# Redesigning a minibinder against an Aspergillaceae SnoaL-like domain

Our target was the SnoaL-like domain-containing protein from Aspergillaceae: MKMTSTLHRTTLNFLEVFETLSLEKFLSVLTPDAEYIIAPASSSMPVLKVGDNFAEHVRGLNSILDGFPMFPKEILENEEKGQVTIWATSLAGFKDEVKDSGLSEEEWAYRGEYIIIVTMDETREKIVRVVEFMDSRLTERLKVLFSRAKKNLDKIKAEEKEQVGDR

The starting minibinder, 82 residues long, was: SPLPDDPEERRDVLLANAREFLRQMAANAKANGNEDLEDLDGVDFDAMPPDDVMDAMFDAAPAGSMAWFGVLGAYFQYREDR

Predicted complex (target, then binder):
Amino acid sequence: MKMTSTLHRTTLNFLEVFETLSLEKFLSVLTPDAEYIIAPASSSMPVLKVGDNFAEHVRGLNSILDGFPMFPKEILENEEKGQVTIWATSLAGFKDEVKDSGLSEEEWAYRGEYIIIVTMDETREKIVRVVEFMDSRLTERLKVLFSRAKKNLDKIKAEEKEQVGDR
Amino acid sequence: SPLPDDPEERRDVLLANAREFLRQMAANAKANGNEDLEDLDGVDFDAMPPDDVMDAMFDAAPAGSMAWFGVLGAYFQYREDR
């Protein structure tokens, strides 16, 4: 029976971060100077320094999302290079308070698809680089959902501020 | 570098980071010929009002990316701190 490698466990820990958007879990799997690269390049995303702002901002996401669980279809490990390629889907879990009845639950349930390449440090316990190749066609639909959720949250915050001011 | 605990200091850091993010997005969009982001070309993000900077950051980045958690988190954290 083959023992589970450190590289394999770190891969599973990385995927788990997205299920509940746990800041502590996020910080446990990435180095402070880890780089996060979004592909394709036509997305125009800069290379993100995950250990600086990225992990610390996850808390804010919990205002619109319960989670963004990832579901691996395949995990391909290269122990020698400390790299793992993951083919996965996702499911956006929008909080009830940012959804409106103008869309059905099925319409709010965005599903994405990705190829993710993670590169680990010498210990295989921490990730130093992530490349996330996303399905560009699906991104347009999710952008609509996030913009709608943002508008709904802005209305809630404006109503709360106005009610406080009336008192 | 971790974010400050003080909401006003944290808000200022989040804003500065958003301005730099937009400058990098604009440069990448120009280099890649991304017509969807051509409105970012030539913009002085330092002169842009803070709430407009944060809205522009939210609008410019592709939604649904797992890397986006940081950008979305920054947006909503700024909204709480302002």
């Amino acid at each position: 029976m083959k023992m589970t490698s450190t590289l394999h466990r770190t891969t599973l820990n990385f995927l788990e971060v997205f299920e509940t958007l746990s800041l502590e879990k996020f910080l446990s799997v990435l180095t402070p100077d880890a780089e996060y690269i979004i592909a394709p390049a036509s997305s125009s995303m800069p290379v993100l320094k995950v250990g600086d702002n990225f992990a610390e901002h996850v808390r804010g996401l919990n205002s619109i999302l319960d989670g963004f669980p990832m579901f691996p279809k395949e995990i391909l490990e290269n122990e020698e290079k400390g790299q793992v390629t993951i083919w996965a889907t996702s499911l956006a879990g929008f909080k009830d308070e940012v959804k409106d009845s103008g869309l059905s639950e099925e319409e709010w349930a965005y599903r994405g698809e990705y190829i993710i390449i993670v590169t680990m440090d010498e210990t295989r316990e921490k990730i130093v680089r992530v490349v996330e190749f996303m399905d560009s066609r699906l991104t347009e639909r999710l952008k609509v959902l996030f913009s709608r959720a943002k508008k709904n949250l802005d209305k809630i915050k404006a109503e709360e501020k106005e009610q406080v001011g009336d008192r | 570098s971790p974010l400050p605990d003080d909401p006003e200091e944290r808000r200022d850091v989040l804003l500065a980071n958003a301005r730099e993010f937009l400058r990098q997005m604009a440069a990448n969009a120009k280099a890649n010929g991304n017509e969807d982001l051509e409105d970012l070309d030539g913009v002085d993000f330092d002169a842009m009002p803070p709430d407009d900077v944060m809205d522009a950051m939210f609008d410019a980045a592709p939604a649904g990316s797992m890397a986006w958690f940081g950008v979305l988190g920054a947006y909503f954290q700024y909204r709480e701190d302002r």

Everything I say here about structure or binding was computed, and none of it was measured.

## S65P + R79L

The first mutant joined two replacements in the binder's third helix, S65P + R79L, and it was a better predicted binder than the starting design. It became the new parent.

In the starting design, the binder's S65 made a hydrogen bond to target E132, and the binder's R79 formed a salt bridge with target D154. Both interactions were gone in the mutant. P65 instead packed against target F18, F68, M70, Y114 and E132, while L79 only just touched D154. Nearby, the binder's F69 picked up target V17 and F26. A likely reason is that nonpolar proline suited this largely nonpolar patch better than serine did, enough to outweigh the lost charge pair. The two replacements came together, though, so neither can claim the gain.

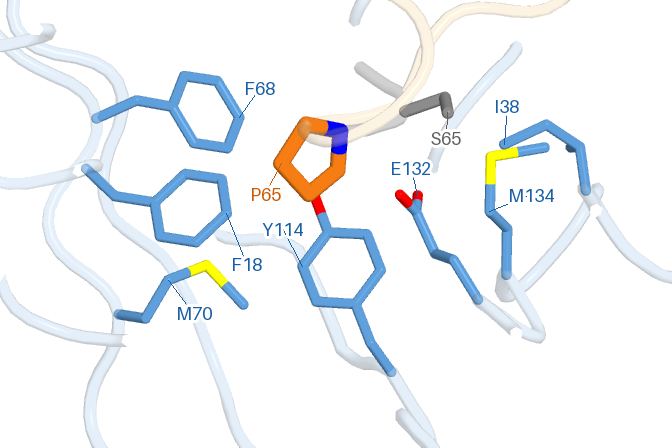
Close-up of S65P, with the old side chain in gray, the new one in orange, and target residues F18, I38, F68, M70, Y114, E132 and M134 in blue. Each close-up shows one of several predicted models, with close polar atoms joined by dashes; the text goes by what most predictions agree on, which may be fewer bonds.

## L3E + V71S

The next mutant carried L3E in the binder's N-terminal loop and V71S in its third helix. It was far inferior to the parent by the score, and the parent stayed as it was.

In the parent, L3 rested against target N53 and E56, and V71 lay at the edge of target M45, L48 and H57. With both replacements in place, the model no longer settled on a believable docked arrangement, so there are no new contacts to read. One plausible factor is charge: E3 would bring a second negative group close to E56. The data do not separate that from the loss of valine's nonpolar side chain at 71.

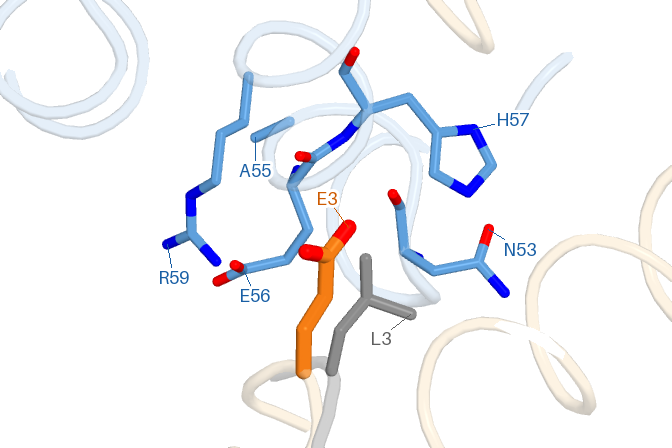
Close-up of L3E, the mutant laid onto the parent's pose, with target residues N53, A55, E56, H57 and R59.

## G64N + F69N + V71W

Three replacements went in together here: G64N in the loop before the third helix, then F69N and V71W within that helix. The mutant was predicted to bind far worse, and the parent was kept.

The parent's F69 sat among target V17, F18, L21, F26, F54 and V58, a thoroughly nonpolar pocket. G64 lay lightly beside target E132 and M134, and V71 was again peripheral. The mutant gave no reliable placement on the target. Polar asparagine is poorly matched to the pocket around F69, which may be much of the trouble, but the bulkier side chains at 64 and 71 could also have contributed.

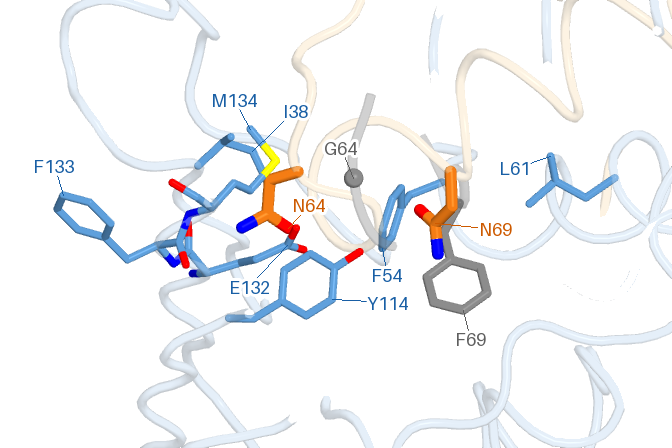
Close-up of F69N and G64N, the mutant laid onto the parent's pose, with target residues I38, F54, L61, Y114, E132, F133 and M134.

## N17W + F21Y

Now to the binder's first helix, with N17W + F21Y. This mutant was level with the parent as a predicted binder, and it was not carried forward.

N17 had made a hydrogen bond to target N53. W17 gave that up and packed on target L48 and H57 instead. At position 21, phenylalanine had rested on target M45 and P46; tyrosine kept both and added L48. The even result may reflect a trade, with new packing by the large tryptophan offsetting the lost hydrogen bond. Tyrosine also keeps the aromatic ring at 21.

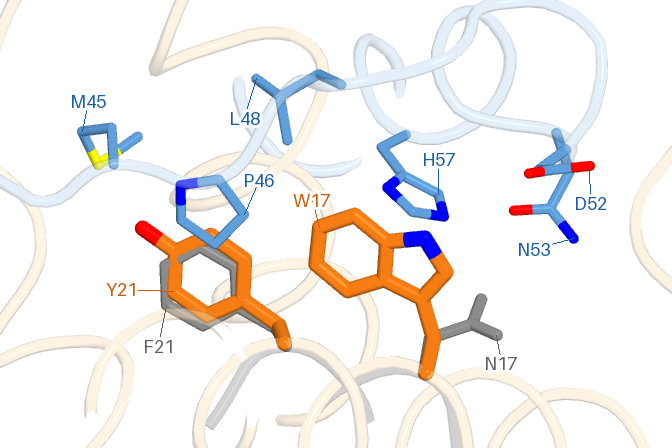
Close-up of F21Y and N17W, with target residues M45, P46, L48, D52, N53 and H57.

## P65G + M66F

Back at the start of the third helix, the next mutant combined P65G with M66F. By the score it matched the parent, which remained in place.

G65 lost all the side-chain packing that P65 had made, though its backbone formed a hydrogen bond to target E132. Next door, M66 had touched target F14, F18, Y36, V130 and E132. F66 reached a different set: V17, F18, F26, Y36, F54 and V58. The binder's F69, meanwhile, lost V17, F26 and V58. So the new phenylalanine seems to have taken over nonpolar surface that F69 had partly covered, which would fit a result with no net change.

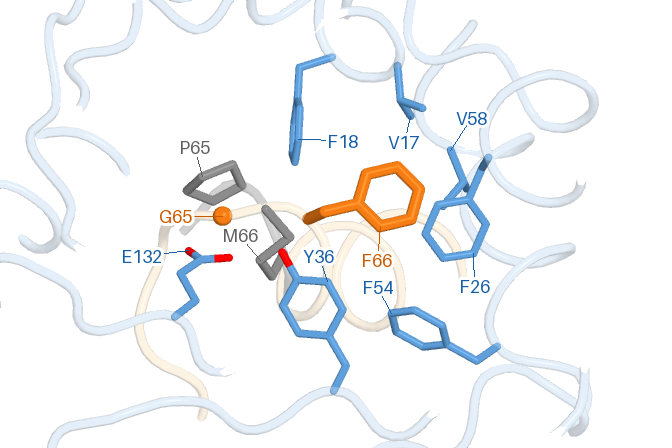
Close-up of M66F and P65G, with target residues V17, F18, F26, Y36, F54, V58 and E132.

## P65V + G73R

Position 65 changed again, this time as P65V alongside G73R, one turn and more further along the same helix. The mutant was a far poorer predicted binder, and the parent held its place.

P65 had its familiar neighbors: target F18, F68, M70, Y114 and E132. G73 ran close to target H57, G60 and L61 with hardly any contact. After the replacements, no trustworthy pose emerged. Arginine is far larger than glycine and may not have fitted so near the target. Valine's own effect remains unknown, since it was never tried alone.

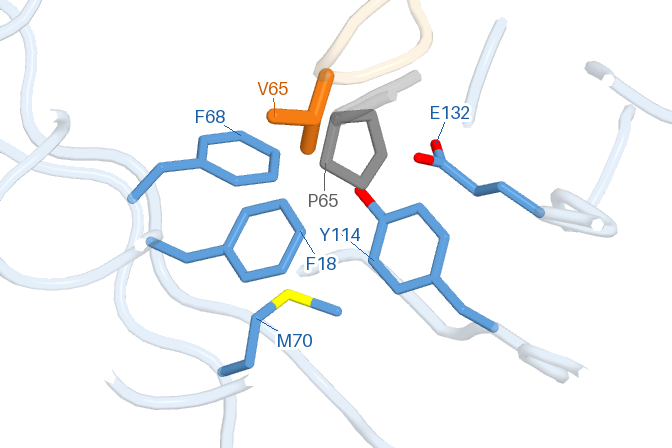
Close-up of P65V, with target residues F18, F68, M70, Y114 and E132.

## N32Q + P62V + L72N

This mutant spread three replacements over the binder: N32Q at the end of the first helix, P62V in a loop, and L72N in the third helix. It was superior to the parent by the score and became the new parent.

N32 had made a side-chain hydrogen bond to the backbone of target A41. Q32 kept it and added another to target S44. V62 held the same neighbors as P62 had, target M45 and M134. L72 had only grazed target L61, whereas N72 packed on F146. There was a cost, as the binder's N28 lost its hydrogen bond to the backbone of M45. Glutamine's longer side chain may have helped by reaching a second polar partner, but the gain belongs to all three replacements jointly.

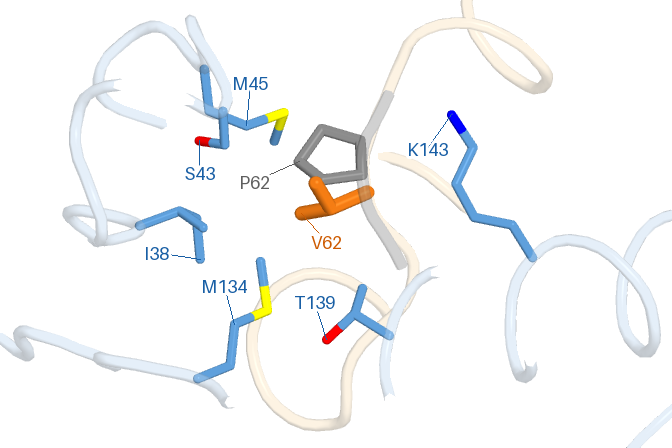
Close-up of P62V, with target residues I38, S43, M45, M134, T139 and K143.

## F76L

Here we had a single replacement, F76L, near the end of the third helix. The mutant was predicted to bind far worse, and the parent was retained.

In the parent, the binder's F76 packed on target G60, I64 and L153. With leucine there, the predicted complex lost its definition and offered no dependable contacts. Leucine is smaller and has no aromatic ring, so it may have filled this spot less well. Because nothing else changed, the drop can be assigned to this position.

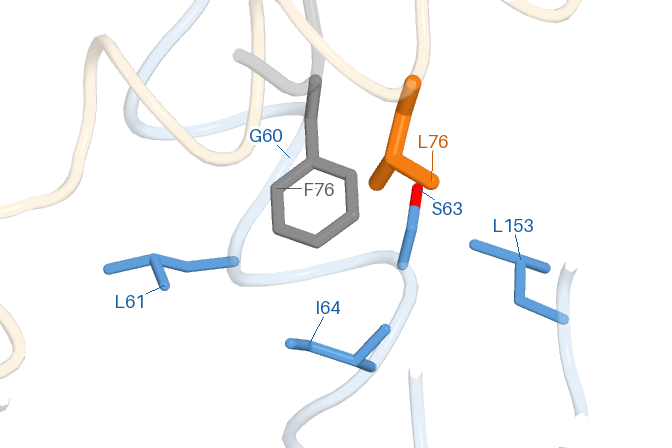
Close-up of F76L, with target residues G60, L61, S63, I64 and L153.

## L3V + G73K + L79F

L3V, G73K and L79F came next as a set. Together they made a far poorer predicted binder, so the parent did not change.

V3 exchanged L3's contact with target N53 for one with E56. K73 actually gained packing, on target L23, H57 and L61, where G73 had barely reached H57 and L61. F79 found no lasting partner, although L79 had offered little beyond a brush with D154. Elsewhere, the binder's V62 left target M45 and M134 for K143. The contacts do not single out a cause. They do show that extra packing at 73 was not enough to preserve the prediction.

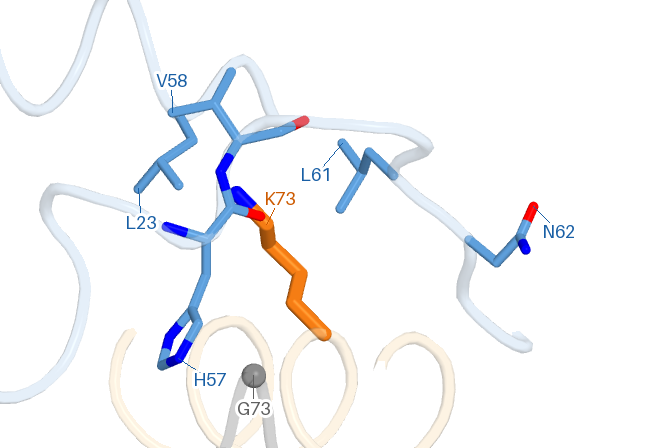
Close-up of G73K, with target residues L23, H57, V58, L61 and N62.

## F21M + Q24F + M25A

This mutant rewrote one face of the binder's first helix with F21M + Q24F + M25A. It was far inferior by the score, and the parent carried on.

All three positions faced the same target stretch. F21 packed on M45 and P46, Q24 on P46, and M25 on S44 and M45. The mutant's placement was too uncertain to say what replaced those contacts. Alanine is much smaller than methionine and may have left M45 less well covered, but the three effects cannot be pulled apart.

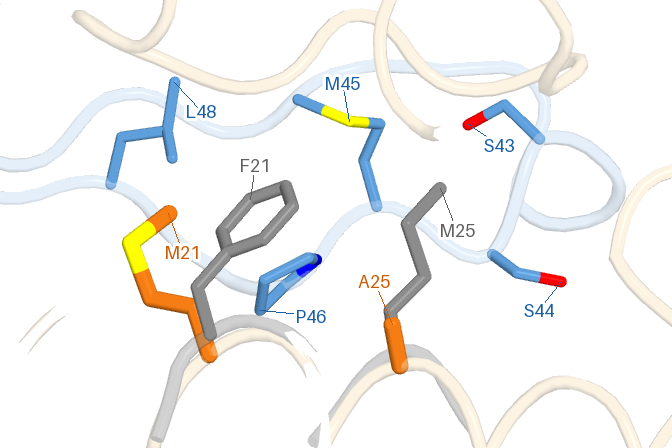
Close-up of M25A and F21M, the mutant laid onto the parent's pose, with target residues S43, S44, M45, P46 and L48.

## P65I + W68M

In the third helix again, P65I was paired with W68M. The mutant was predicted to bind far worse than the parent, which stayed.

The parent's W68 was busy: it packed on target L21, L61, I64, L65 and F146, and its side chain hydrogen-bonded to the backbone of L61. P65 kept its usual five neighbors. The mutant yielded no arrangement worth interpreting. Methionine cannot make tryptophan's side-chain hydrogen bond and has no aromatic ring, which may account for part of the loss. Isoleucine at 65 remains a possible contributor.

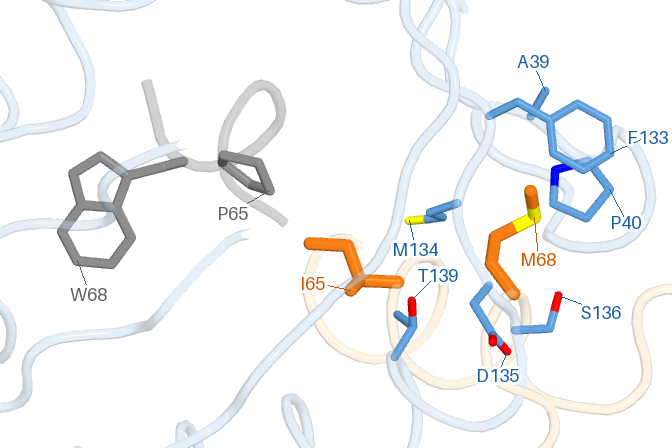
Close-up of W68M and P65I, the mutant laid onto the parent's pose, with target residues A39, P40, F133, M134, D135, S136 and T139.

## P65W + F69Y

The next pair was P65W + F69Y. It gave a far poorer predicted binder, and the parent was unchanged.

F69 lay against target V17, F18, L21, F26 and L61 in the parent. Tyrosine adds just one hydroxyl to phenylalanine, but that polar group may sit badly among such nonpolar neighbors. Tryptophan, for its part, is much larger than proline. No firm pose was predicted, so the share of each replacement is unknown.

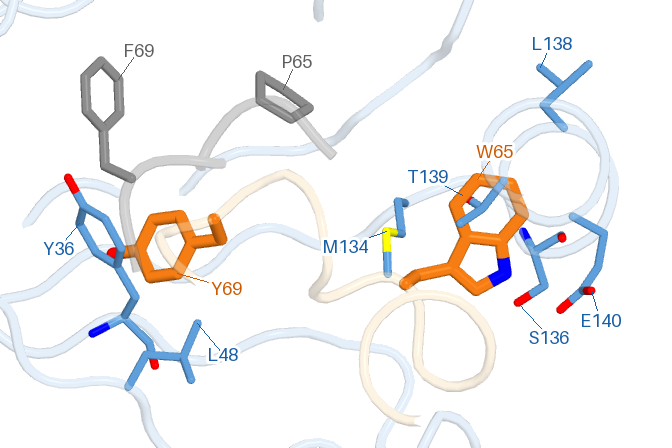
Close-up of F69Y and P65W, the mutant laid onto the parent's pose, with target residues Y36, L48, M134, S136, L138, T139 and E140.

## F58W + F76Y

Two aromatic residues were exchanged for other aromatics: F58W in the binder's second helix and F76Y in its third. By the score this mutant was far inferior, and the parent remained.

F58 had packed on target F146 and K150, and F76 on G60, I64 and L153. Both sets of contacts became unreadable because the binder had no clear docked position. Keeping an aromatic ring was evidently not sufficient here. Tryptophan's extra bulk or tyrosine's added polarity may have been at fault, and the pairing hides which.

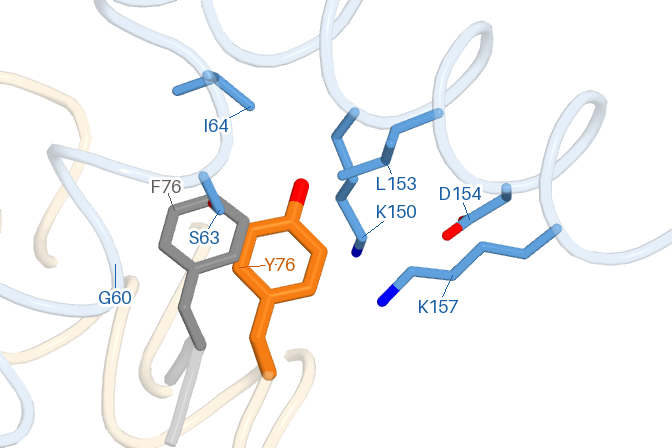
Close-up of F76Y, with target residues G60, S63, I64, K150, L153, D154 and K157.

## P65H + F69I

P65H + F69I touched the same pair of positions we saw two mutants ago. This one was predicted to bind far worse, and the parent was kept.

This time the contacts could be followed. H65 still packed on target F18, F68, M70 and Y114, and it formed hydrogen bonds to E132 and to the backbone of F68. I69 was another story: of F69's five target neighbors, only L21 was left. The whole binder also shifted, and its D59 lost a backbone hydrogen bond to target K143. Losing the broad aromatic ring at 69 may explain the decline better than anything at 65, though the two were not tested apart.

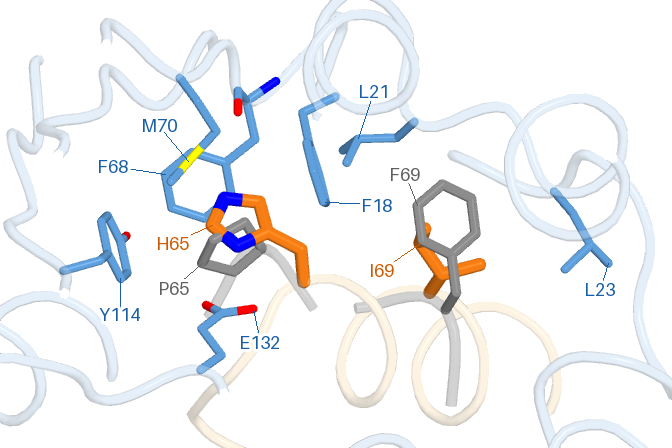
Close-up of P65H and F69I, with target residues F18, L21, L23, F68, M70, Y114 and E132.

## F76R

A single replacement again, F76R. The mutant was a better predicted binder than its parent, and it took over as the new parent.

F76 had packed on target G60, I64 and L153. R76 kept L153, added N62, hydrogen-bonded to the backbone of S63 and formed a salt bridge with E97. It also came close to two like charges, target K95 and K157. The binder shifted as a whole: its S1 and L3 gained contacts with target H57, while its A63 lost L142 and F146. The pairing of positive arginine with negative E97 is the likeliest source of the gain, apparently outweighing the nearby lysines.

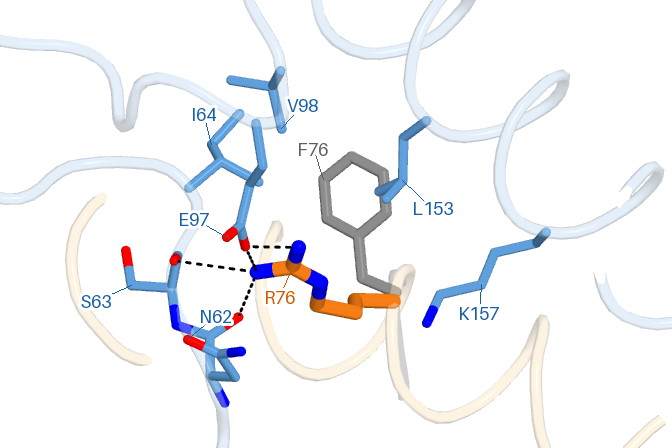
Close-up of F76R, the old binder laid onto the new pose, with target residues N62, S63, I64, E97, V98, L153 and K157.

## D59S + V62Y

On this new parent, D59S in the second helix was combined with V62Y in the loop that follows. The mutant was far inferior by the score, so the parent stood.

In the shifted pose, the binder's D59 formed a salt bridge with target K150, and V62 packed on target T139 and K143. The mutant had no well-defined pose. Serine carries no charge and so cannot replace that salt bridge, a reasonable partial explanation. The larger tyrosine at 62 may have mattered too.

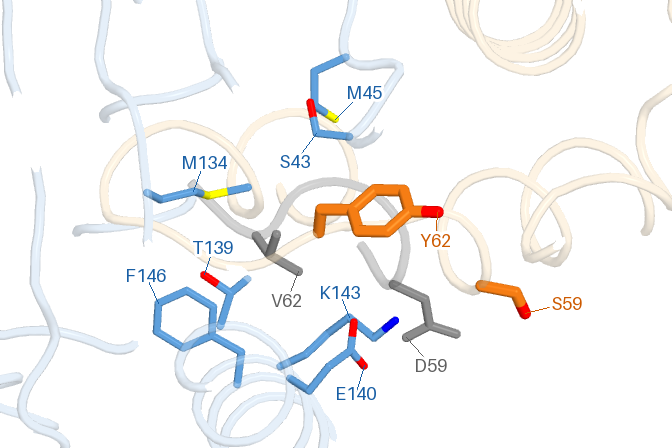
Close-up of V62Y and D59S, with target residues S43, M45, M134, T139, E140, K143 and F146.

## R76M

R76M replaced the newly arrived arginine and nothing else. It was predicted to bind far worse, and the parent kept R76.

M76 retained only the packing on target L153. The salt bridge with E97, the hydrogen bond to the backbone of S63 and the contact with N62 all disappeared. The binder moved as well, and its S1 and L3 lost contacts with target H57 and L61 respectively. Methionine is uncharged and cannot pair with E97, which fits the size of the fall.

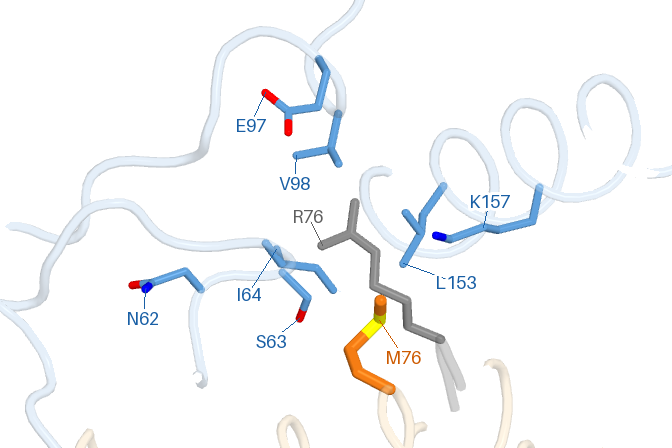
Close-up of R76M, with target residues N62, S63, I64, E97, V98, L153 and K157.

## Y75N

Right beside it, Y75N was also a lone replacement. The mutant was a far poorer predicted binder, and the parent was not displaced.

Y75 had packed on target K150 and L153 and hydrogen-bonded to D154. N75 managed only a faint contact with K150. The pose shifted again, and the binder's N28 lost its hydrogen bond to the backbone of target M45. Asparagine is smaller and lacks the aromatic ring, so it probably could not cover the same surface.

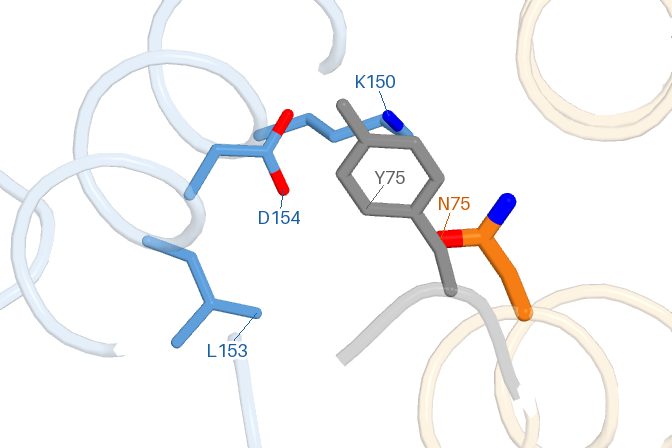
Close-up of Y75N, with target residues K150, L153 and D154.

## The best design overall

The best predicted binder was the F76R mutant, which carries S65P, R79L, N32Q, P62V, L72N and F76R. It was far superior to the starting design by the score, and its predicted interface is confident. Its sequence is: SPLPDDPEERRDVLLANAREFLRQMAANAKAQGNEDLEDLDGVDFDAMPPDDVMDAMFDAAVAGPMAWFGVNGAYRQYLEDR

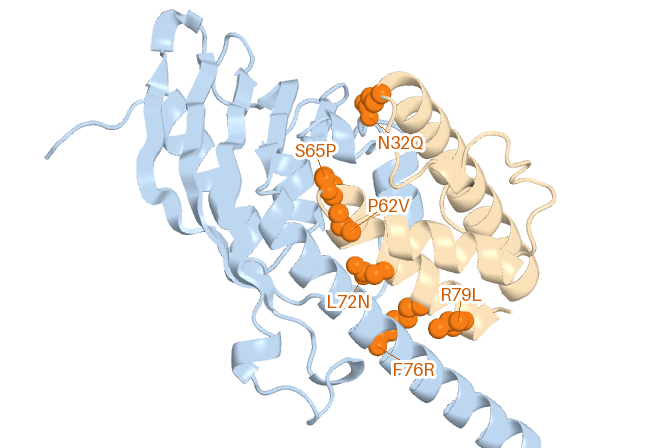
The whole final complex, with the target in pale blue, the binder in pale orange, and the side chains that differ from the start shown as orange spheres.

## What this target wants from a binder

The predictions favor a third helix that is nonpolar at one end and charged near the other. The clearest lessons come from single replacements. At 76, arginine did best, facing target E97 and the backbone of S63; leucine and methionine each failed alone. At 75, the predictions favor tyrosine, against target K150, L153 and D154.

At 69, they favor phenylalanine in the pocket lined by target L21, F26, F54 and V58. Asparagine, tyrosine and isoleucine all accompanied large losses, though never alone. W68 and F58 also look worth keeping, on the same shared evidence. Position 65 is less settled: proline arrived with a gain and glycine broke even, while valine, isoleucine, tryptophan and histidine appeared only in mutants that fell far behind.

On the first helix, the predictions favor an aromatic residue at 21 over target M45 and P46, and a polar side chain at 32 that can reach A41 and S44. An acid at 59 suits target K150. In the N-terminal loop, leucine at 3 looks safer than glutamate or valine.

What to avoid, on present evidence, is a long charged side chain at 73, polar replacements in the pocket around 69, and the loss of the charge at 76. Most of these warnings come from combined replacements, so they are best held as leanings until each is tried alone.